# Minibinder variants against a Sphingomonas polyketide cyclase

The target is a polyketide cyclase from Sphingomonas.

Target sequence: MDTDQPPATPTWYDFRAVGPDFIETAPTRYVVTSTIAAPRQAVWDAFCDPESWPHWFPNVERVVHEGAPGIGMIRKSWVAGCVHDETMVIWDAPHAWGYIINRATQPLAAAQLELTTFDALPDGGTRVTWTLACEPLDGLTFLSADMDFPTFLKAMLDEAMGGLRRYLAGKACTQ

Starting binder sequence: MTEEEKEELRRTIRQNIKDIDELLEEVKTPELKRFFQKLKKVFEKTSPDDEIVNLILGYILRILKDMLKRRLKRMRQ

The predicted pose of the binder on its target:
């Protein structure tokens, strides 16, 4: 095959398919939590709205859903120049929202499941917990041993919850 | 990987280390300071021949840089 231009497409890396029990069986698991002064249903609705994500989650450029909402739905996300192709495998509205990565343009892990849970707080806010379960690639164990990856995830989640609160406040004013 | 490709990756690693040093001057949160210090050490240990490792580390750094840039914009409003 002789092309007159090199393709602009990035390299794709396939992830091993796993089920929702991977959240407990994965060799590596990171858990971070944050809070947001918003009702749980409003937080859930924003997570399920692909058009909302670029307005509140750090570095998200675009989200697209394919298929009906729920388990089996395909979610595509563009994050800081990386593209992820995901399948929803956990959908317990309005408490639990989780996907596996089918393939991505960064070789993040051999397998990865990300779960977000939402718990209503007595003050009317929501506790948001992000669990990232993965099987690291061989030779990448330094990410878990040498780098405080939960601190990175916590910073992202805190920024996202701040952004979501502002987005929800702005949305209420314009409705 | 060609020698030219390796030299380009070495330049990228050096630039990423410099970017982390600049971010360390701006970051006020002790936990994030420690994280950036650890990330710098990982870049310093990483061989330019470890292309996959450098892709992942560069991606993490890009996310953090973009996140801090957005935070600074909000503070100026």
């Amino acid at each position: 095959m002789d092309t007159d231009q090199p393709p602009a497409t990035p390299t794709w890396y396939d992830f091993r398919a796993v089920g929702p029990d991977f959240i407990e069986t994965a060799p590596t698991r990171y858990v971070v939590t944050s809070t947001i002064a918003a009702p749980r249903q409003a937080v859930w609705d924003a997570f399920c709205d692909p058009e909302s994500w670029p307005h509140w989650f750090p570095n998200v450029e675009r989200v697209v859903h394919e298929g009906a909402p729920g388990i089996g739905m395909i979610r595509k996300s563009w994050v800081a120049g990386c593209v992820h192709d995901e399948t929803m495998v956990i959908w317990d509205a309005p408490h639990a929202w989780g996907y596996i990565i089918n393939r991505a343009t960064q070789p993040l892990a051999a397998a990865q499941l990300e779960l977000t849970t939402f718990d209503a707080l007595p003050d009317g806010g929501t506790r948001v917990t992000w669990t990232l379960a993965c099987e690291p690639l061989d030779g990448l164990t330094f990410l878990s041993a040498d780098m405080d990856f939960p601190t990175f995830l916590k910073a992202m989640l805190d920024e996202a919850m701040g952004g979501l609160r502002r987005y929800l406040a702005g949305k209420a004013c314009t409705q | 990987m060609t020698e030219e490709e390796k030299e380009e990756l070495r330049r990228t690693i050096r630039q990423n280390i410099k970017d982390i040093d600049e971010l360390l001057e701006e970051v006020k949160t002790p936990e994030l300071k420690r994280f950036f210090q650890k990330l710098k050490k990982v870049f310093e240990k990483t061989s330019p021949d470890d292309e996959i490792v450098n892709l992942i580390l560069g991606y993490i750094l890009r996310i953090l840089k973009d996140m801090l840039k957005r935070r600074l914009k909000r503070m100026r409003q």

All structures here are computer models, and every effect on binding is predicted from their interfaces rather than measured.

## Helix 3 and the target's nonpolar surface

The first variant changes the binder's Leu57 to Lys and Ile63 to Leu, and is predicted to bind worse than the starting design. Both positions lie in helix 3. Lys57 still rests against the target's Phe142, but brings a charge to an aromatic neighbor. Leu63 keeps the contacts that isoleucine makes with the target's Asn59 and Phe152, while trading Met156 for Ala80. The binder's Asp66 also loses its hydrogen bond to Asn59. Either mutation could be responsible, and the starting sequence remains the working design.

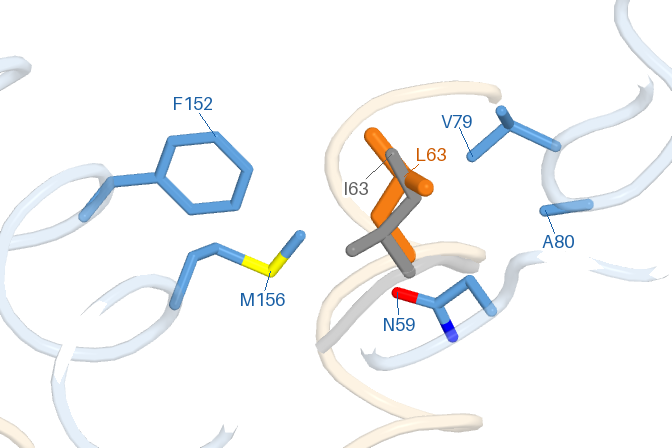
Ile63 to Leu near the target's Asn59, Ala80, Phe152 and Met156, with the old side chain in gray, the new one in orange and target residues in blue. Each close-up shows one of several predicted models, with close polar atoms joined by dashes; the text follows the consensus of the predictions, so the two can differ.

Changing Tyr59 to Val and Met67 to Arg, both in helix 3, gives a predicted loss. Tyr59 hydrogen bonds to the backbone of the target's Val79 and lies against Ala80, Cys82, Gln106 and Leu108, whereas the short valine reaches only Gln106. Arg67 forms a salt bridge with the target's Glu159 but gives up methionine's packing on Pro58, Ala155 and Met156. The binder's Arg70 joins in at Glu159 as Arg71 lets go. The new charge pairs apparently do not make up for the packing lost at the two sites.

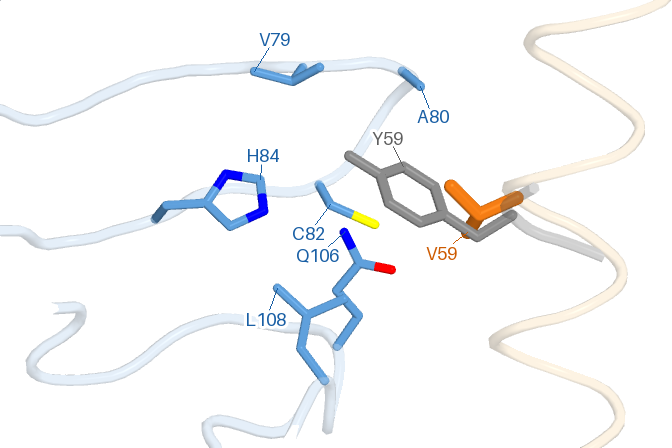
Tyr59 to Val, with the target's Val79, Ala80, Cys82, Gln106 and Leu108.

A variant with Ile52 to Pro and Arg71 to Met is also predicted to bind worse. Ile52, early in helix 3, sits against the target's Pro107, which the new proline only grazes. Proline also lacks the backbone NH used in helical hydrogen bonding, so it may disturb the local structure. Farther along the helix, the neutral Met71 cannot keep arginine's salt bridge to the target's Glu159. The share of each mutation is unknown.

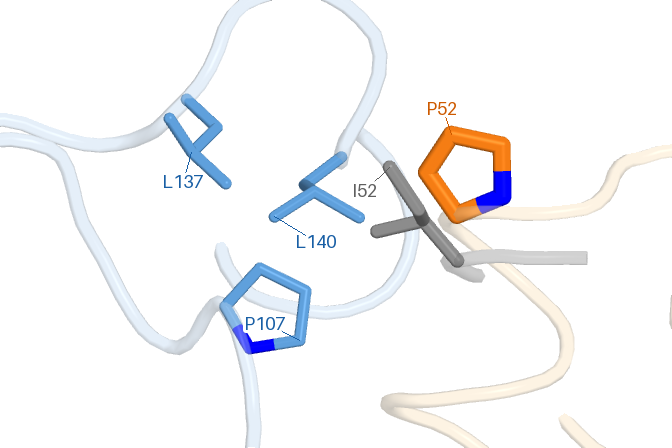
Ile52 to Pro beside the target's Pro107, Leu137 and Leu140.

Leu57 to Lys, now on its own, produces a predicted loss. Lysine again contacts the target's Phe142, and the surrounding packing shifts: the binder's Val53 leaves Leu140, while Ile56 picks up Leu108 and Phe142, and Ile60 reaches Met147. The likely cost is a charged group held near a nonpolar patch with no acidic partner. This mutation could therefore account for the first variant's result without any harm from Leu63.

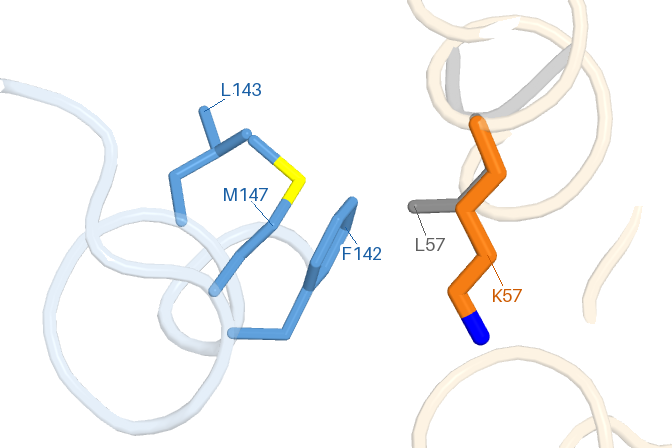
Leu57 to Lys among the target's Phe142, Leu143 and Met147.

With Leu64 to His, the binder is predicted to bind worse. Both side chains contact the target's Phe152 from helix 3, so the contacts alone do not explain the difference. Plausibly, the flat, polar imidazole is harder to strip of water and fits against the phenyl ring less well than leucine does.

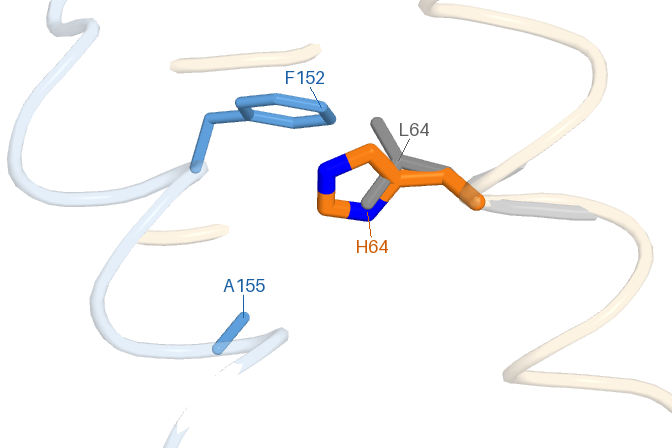
Leu64 to His next to the target's Phe152 and Ala155.

## The acidic edges and the Cys82 site

Lys45 to Ser, in helix 2, leaves predicted binding essentially unchanged. The salt bridge from lysine to the target's Asp146 disappears, serine finds no lasting partner, and the binder's Phe35 slips off Thr151. That ion pair seems to contribute little, as is common where water competes for both charges. The working design keeps Lys45.

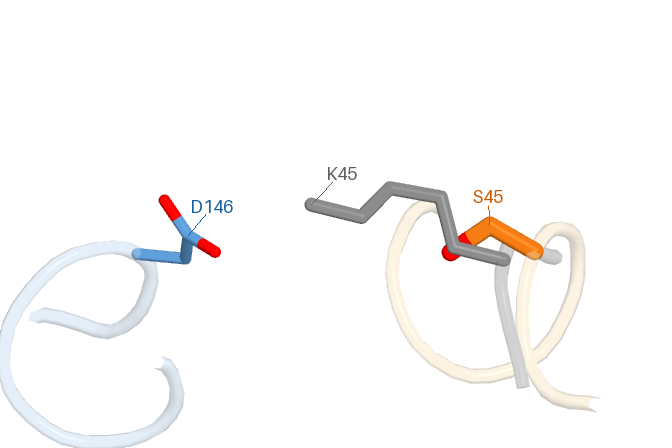
Lys45 to Ser opposite the target's Asp146.

The next variant combines Met67 to Trp with Arg74 to Lys, for a predicted loss. Tryptophan keeps the target's Ala155, Met156 and Glu159 but misses Pro58, and the binder's Ile60 comes away from Phe152. A rigid indole may be too bulky for a site that flexible methionine can follow. Late in helix 3, Lys74 loses arginine's salt bridge to Glu159 and its packing on the target's Arg166, yet stays close to that residue's positive charge. Both mutations offer a credible explanation.

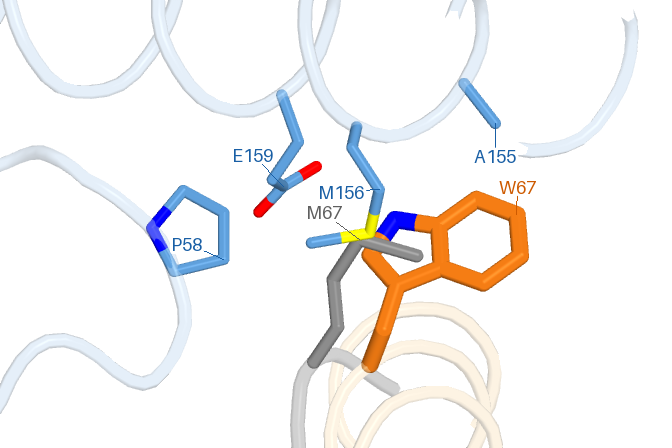
Met67 to Trp against the target's Pro58, Ala155, Met156 and Glu159.

Tyr59 to Leu together with Arg71 to Lys is predicted to bind about as well as the working design. Leucine retains only the contact with the target's Cys82, and Lys71 has no stable hold on Glu159. The binder's Ile63 gains Ala80, while Ile56 loses Pro107. The contacts do not explain why so much can go at so little cost, but the result suggests that neither tyrosine's hydrogen bond to Val79 nor the Arg71 salt bridge is indispensable. Neither mutation is carried forward.

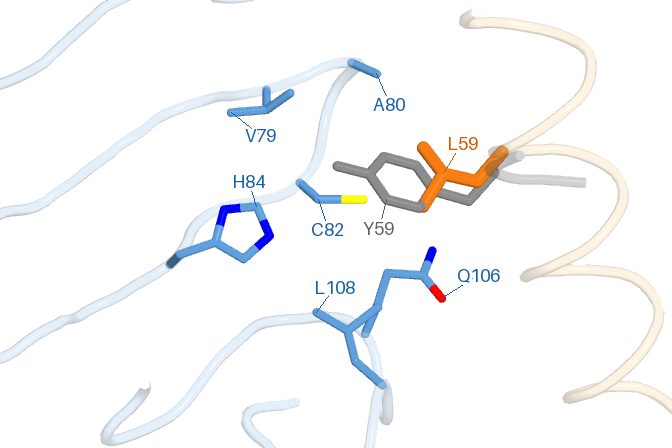
Tyr59 to Leu, with the target's Val79, Cys82, His84, Gln106 and Leu108.

## Pro107, Glu61 and the Phe142 patch

Mutating Ile52 to Asn and Asp66 to Arg brings a predicted gain. Asp66, in helix 3, offers a hydrogen bond to the target's Asn59. The longer arginine lies along Asn59 and Ala80 and reaches Glu61 to form a salt bridge, so a positive charge now faces an acidic part of the target. Asn52 stays against Pro107, while the binder's Leu55 gains Pro107 and Ile56 gains Leu108. Arg66 is the more obvious source of the improvement, though the pairing leaves that unproven. Both mutations enter the working design.

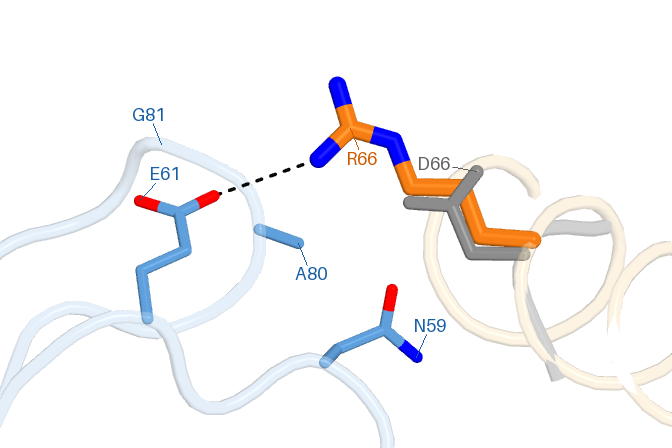
Asp66 to Arg near the target's Asn59, Glu61, Ala80 and Gly81.

Ile56 to Met makes no appreciable difference to predicted binding. From helix 3, methionine keeps the target's Leu108 and exchanges Pro107 for Leu140. Nearby, the binder's Val53 gains Gly139, and Leu55 makes a backbone hydrogen bond with Gln106. This looks like an even trade between nonpolar side chains of similar size, and Ile56 stays.

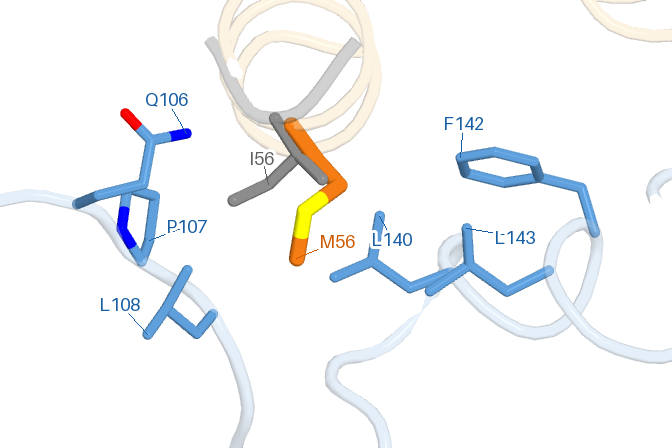
Ile56 to Met among the target's Pro107, Leu108, Leu140 and Phe142.

The variant carrying Val42 to Lys and Val53 to Ala is predicted to bind better. In the working design, Val42 of helix 2 touches the target's Phe142 and Met147. Lysine preserves both contacts and adds a salt bridge to Asp146, so its hydrocarbon stem can do valine's job while its charge finds a partner, which Lys57 lacked. Ala53, in helix 3, keeps Phe142 but no longer reaches Leu140. Elsewhere, the binder's Leu57 gains Met147 and Arg66 pairs with the target's Asp4. The gain cannot be assigned to either mutation, and both are carried forward.

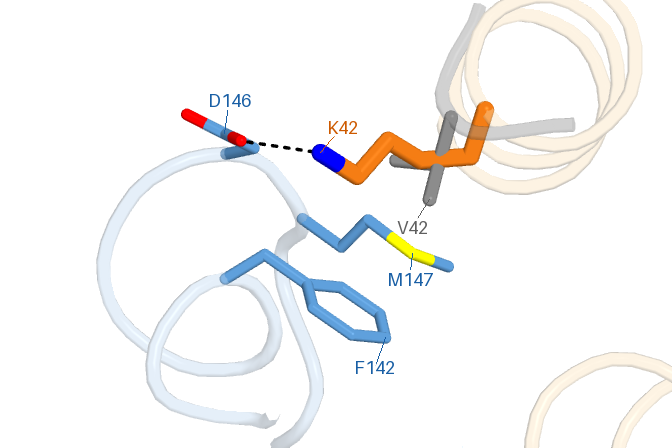
Val42 to Lys beside the target's Phe142, Asp146 and Met147.

## Helix 3 around Ala80 and Glu159

Arg62 to Glu results in a predicted loss against the updated working design. Arginine donates a hydrogen bond to the backbone of the target's Ala80. Glutamate cannot donate to a carbonyl oxygen and makes only glancing contact there. The binder's Arg66 also loses its packing on Asp4, and Leu57 leaves Met147. The missing donor is the simplest explanation, perhaps compounded by a negative charge near the target's Asp4.

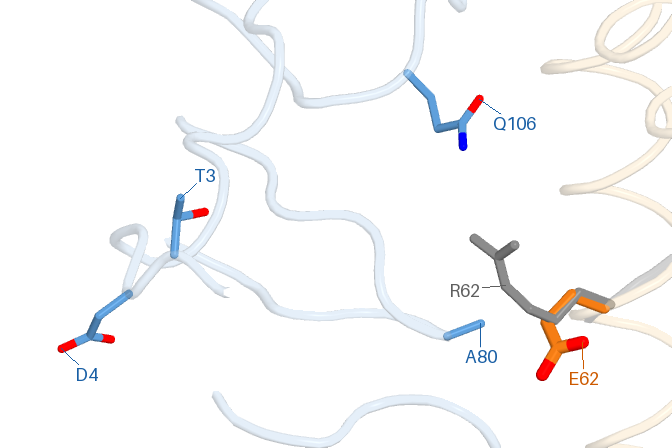
Arg62 to Glu, with the target's Thr3, Asp4, Ala80 and Gln106.

Tyr59 to Arg with Arg71 to Met is predicted to bind far worse. The model cannot place this binder reliably, so there are no new contacts to interpret. The mutations remove the Arg71 salt bridge to the target's Glu159 and put a charge where tyrosine lies against Cys82, Gln106 and Leu108. An earlier variant loses that salt bridge without evident cost, which casts more suspicion on Arg59, although Met71 is not cleared.

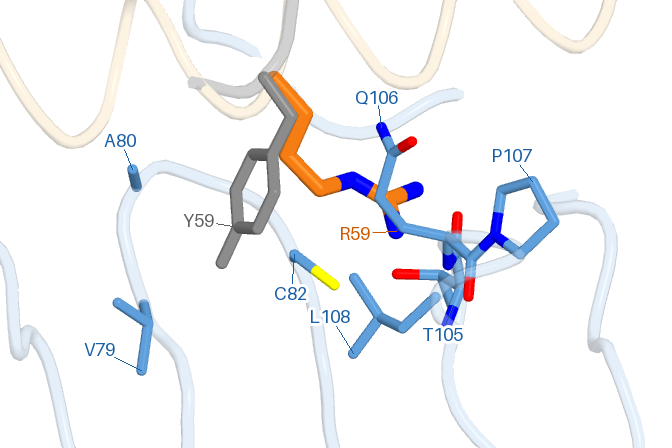
Tyr59 to Arg, laid onto the working design's pose, with the target's Val79, Cys82, Gln106 and Leu108.

Pairing Arg62 to Phe with Arg74 to Glu leads to a large predicted loss. Phenylalanine touches the target's Ala80 but cannot hydrogen bond to its backbone. Glu74 makes no lasting contact: it gives up the salt bridge to Glu159 and does not pair with the target's Arg166, despite their opposite charges. The binder's Arg66 gains a hydrogen bond to Asn59 but separates from Asp4. Both replacements tried at position 62 remove its donor, though the reversed charge at 74 may add substantially to the damage here.

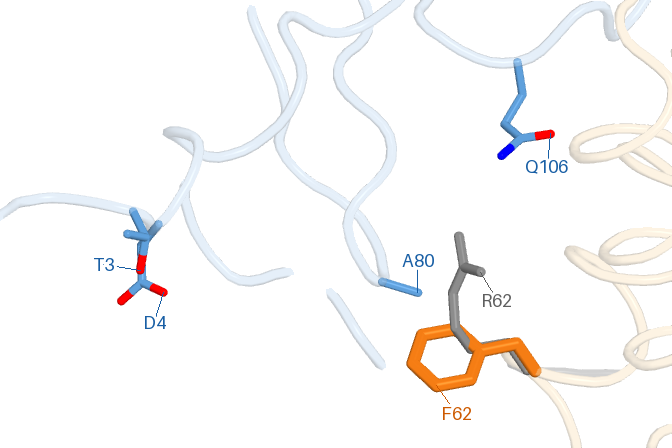
Arg62 to Phe near the target's Thr3, Asp4, Ala80 and Gln106.

When Leu57 to Lys is combined with Arg66 to His, the binder is predicted to bind much worse. Lys57 keeps the target's Phe142 but loses Met147. His66 contacts Pro58 and hydrogen bonds to the Asn59 backbone, but this shorter, mostly neutral residue forms no salt bridge with Glu61 or Asp4. The binder's Tyr59 also shifts, losing Leu108 and its hydrogen bond to Val79. The drop exceeds that from Lys57 alone, which suggests that Arg66 matters, although the two variants start from different designs.

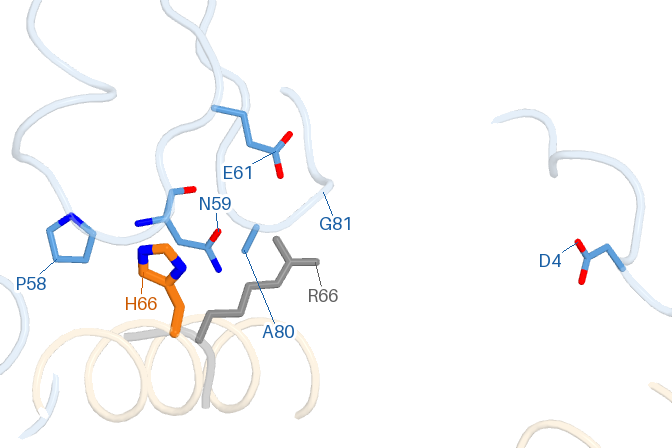
Arg66 to His among the target's Asp4, Pro58, Asn59, Glu61 and Ala80.

## The loop facing Ala155 and the middle of helix 3

Thr29 to Tyr, in the binder loop before helix 2, gives a predicted gain. Threonine has no consistent contact with the target, whereas tyrosine reaches Ala155, whose small side chain leaves room for a ring to lie against the target's helix. The interface also adjusts farther away. The binder's Ile56 and Ile60 gain Phe142 as Ala53 leaves it, Leu57 loses Met147, and Lys42 exchanges its Asp146 salt bridge for a hydrogen bond to Thr141. The benefit belongs to this single mutation, probably through both the added packing and the adjusted fit. Tyr29 joins the working design.

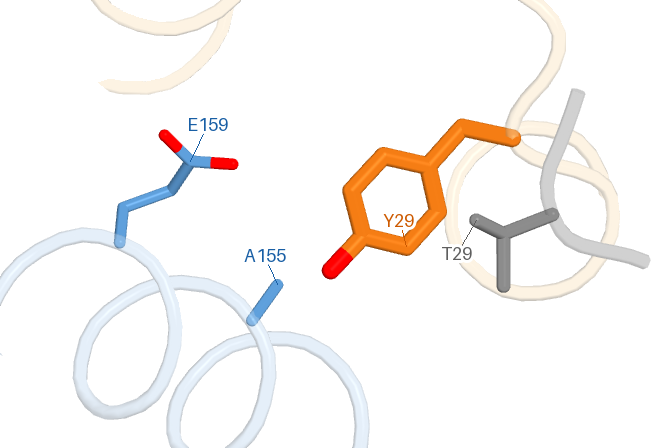
Thr29 to Tyr beside the target's Ala155 and Glu159.

Taking Tyr29 to Asp is predicted to make binding worse. Aspartate does not engage the target, and the binder's Leu32 also loses Ala155. Lys42 returns from Thr141 to Asp146 and Ile56 leaves Phe142, partly undoing the previous adjustment. Like threonine, aspartate is short and polar, which supports the inference that this position benefits from a large side chain able to cover Ala155.

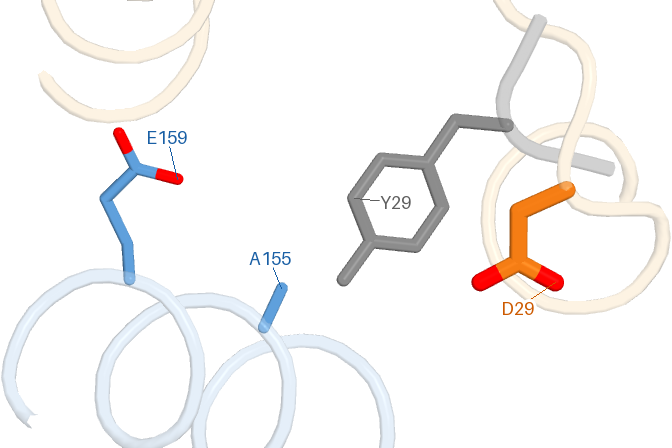
Tyr29 to Asp, with the target's Ala155 and Glu159.

Ile56 to Met combined with Tyr59 to Arg produces a large predicted loss. No dependable binding pose emerges. In the working design, Ile56 touches the target's Pro107, Leu108, Leu140 and Phe142, and Tyr59 covers the adjoining surface around Cys82. Met56 alone is neutral in an earlier design, and both variants containing Arg59 lose a clear pose. A charge at this largely nonpolar site is thus the likeliest cause, although Arg59 is never tested by itself.

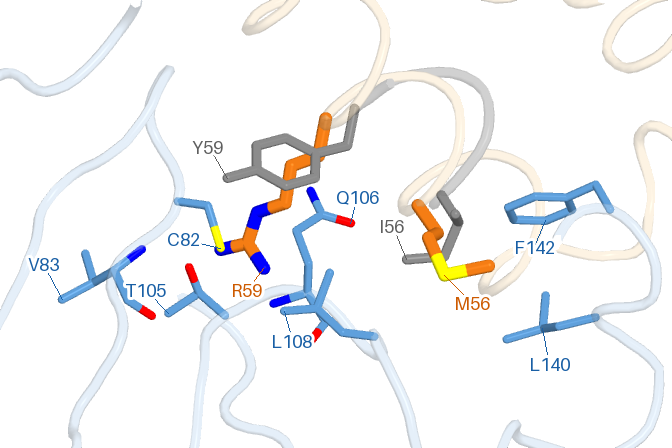
Tyr59 to Arg and Ile56 to Met, laid onto the working design's pose, with the target's Cys82, Gln106, Leu108, Leu140 and Phe142.

## The whole interface

The best design carries Thr29 to Tyr, Val42 to Lys, Ile52 to Asn, Val53 to Ala and Asp66 to Arg. It is predicted to bind far better than the starting design, and its interface is modelled with confidence.

Final binder sequence: MTEEEKEELRRTIRQNIKDIDELLEEVKYPELKRFFQKLKKKFEKTSPDDENANLILGYILRILKRMLKRRLKRMRQ

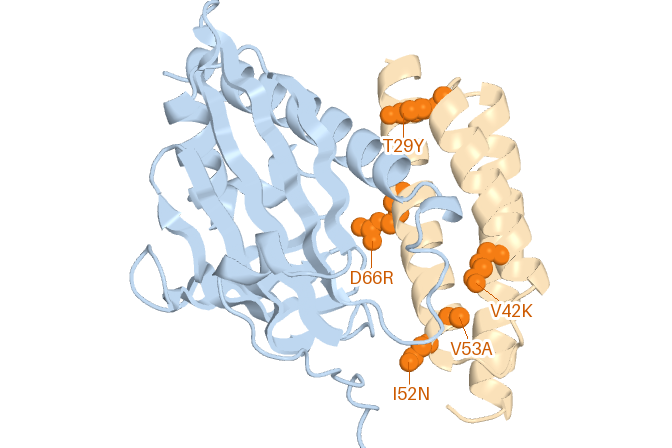
The final complex, with the target in pale blue, the binder in pale orange and the side chains that differ from the start as orange spheres.

The predictions favor a nonpolar center, supplied mainly by helix 3. The binder's Ile56 and Ile60 cover the target's surface from Pro107 and Leu108 to Phe142 and Phe152, Ile63 and Phe35 also meet Phe152, and flexible Met67 spans Pro58, Ala155 and Met156. Leucine is preferred to lysine at 57 and to histidine at 64, even though neither position is a steady contact in the final model. Position 59 appears to need a sizable uncharged residue, with tyrosine retained and leucine tolerated in one paired variant. At the edge, tyrosine at 29 extends the packing over Ala155.

Around that center, the predictions favor long, basic side chains with a partner in reach: Arg62 at the Ala80 backbone, Arg66 at Glu61, Arg74 at Glu159, and Lys42 lying across Phe142 and Met147 toward Thr141. The evidence for positions 42, 66 and 74 comes from paired mutations, and the salt bridges from Lys45 and Arg71 look dispensable. The clearest things to avoid are positive charges at 57 and 59, histidine at 64, and acidic residues at 29 and 62. Proline at 52, tryptophan or arginine at 67, and replacements for Arg66 or Arg74 also warrant caution, since they appear only in variants predicted to bind worse.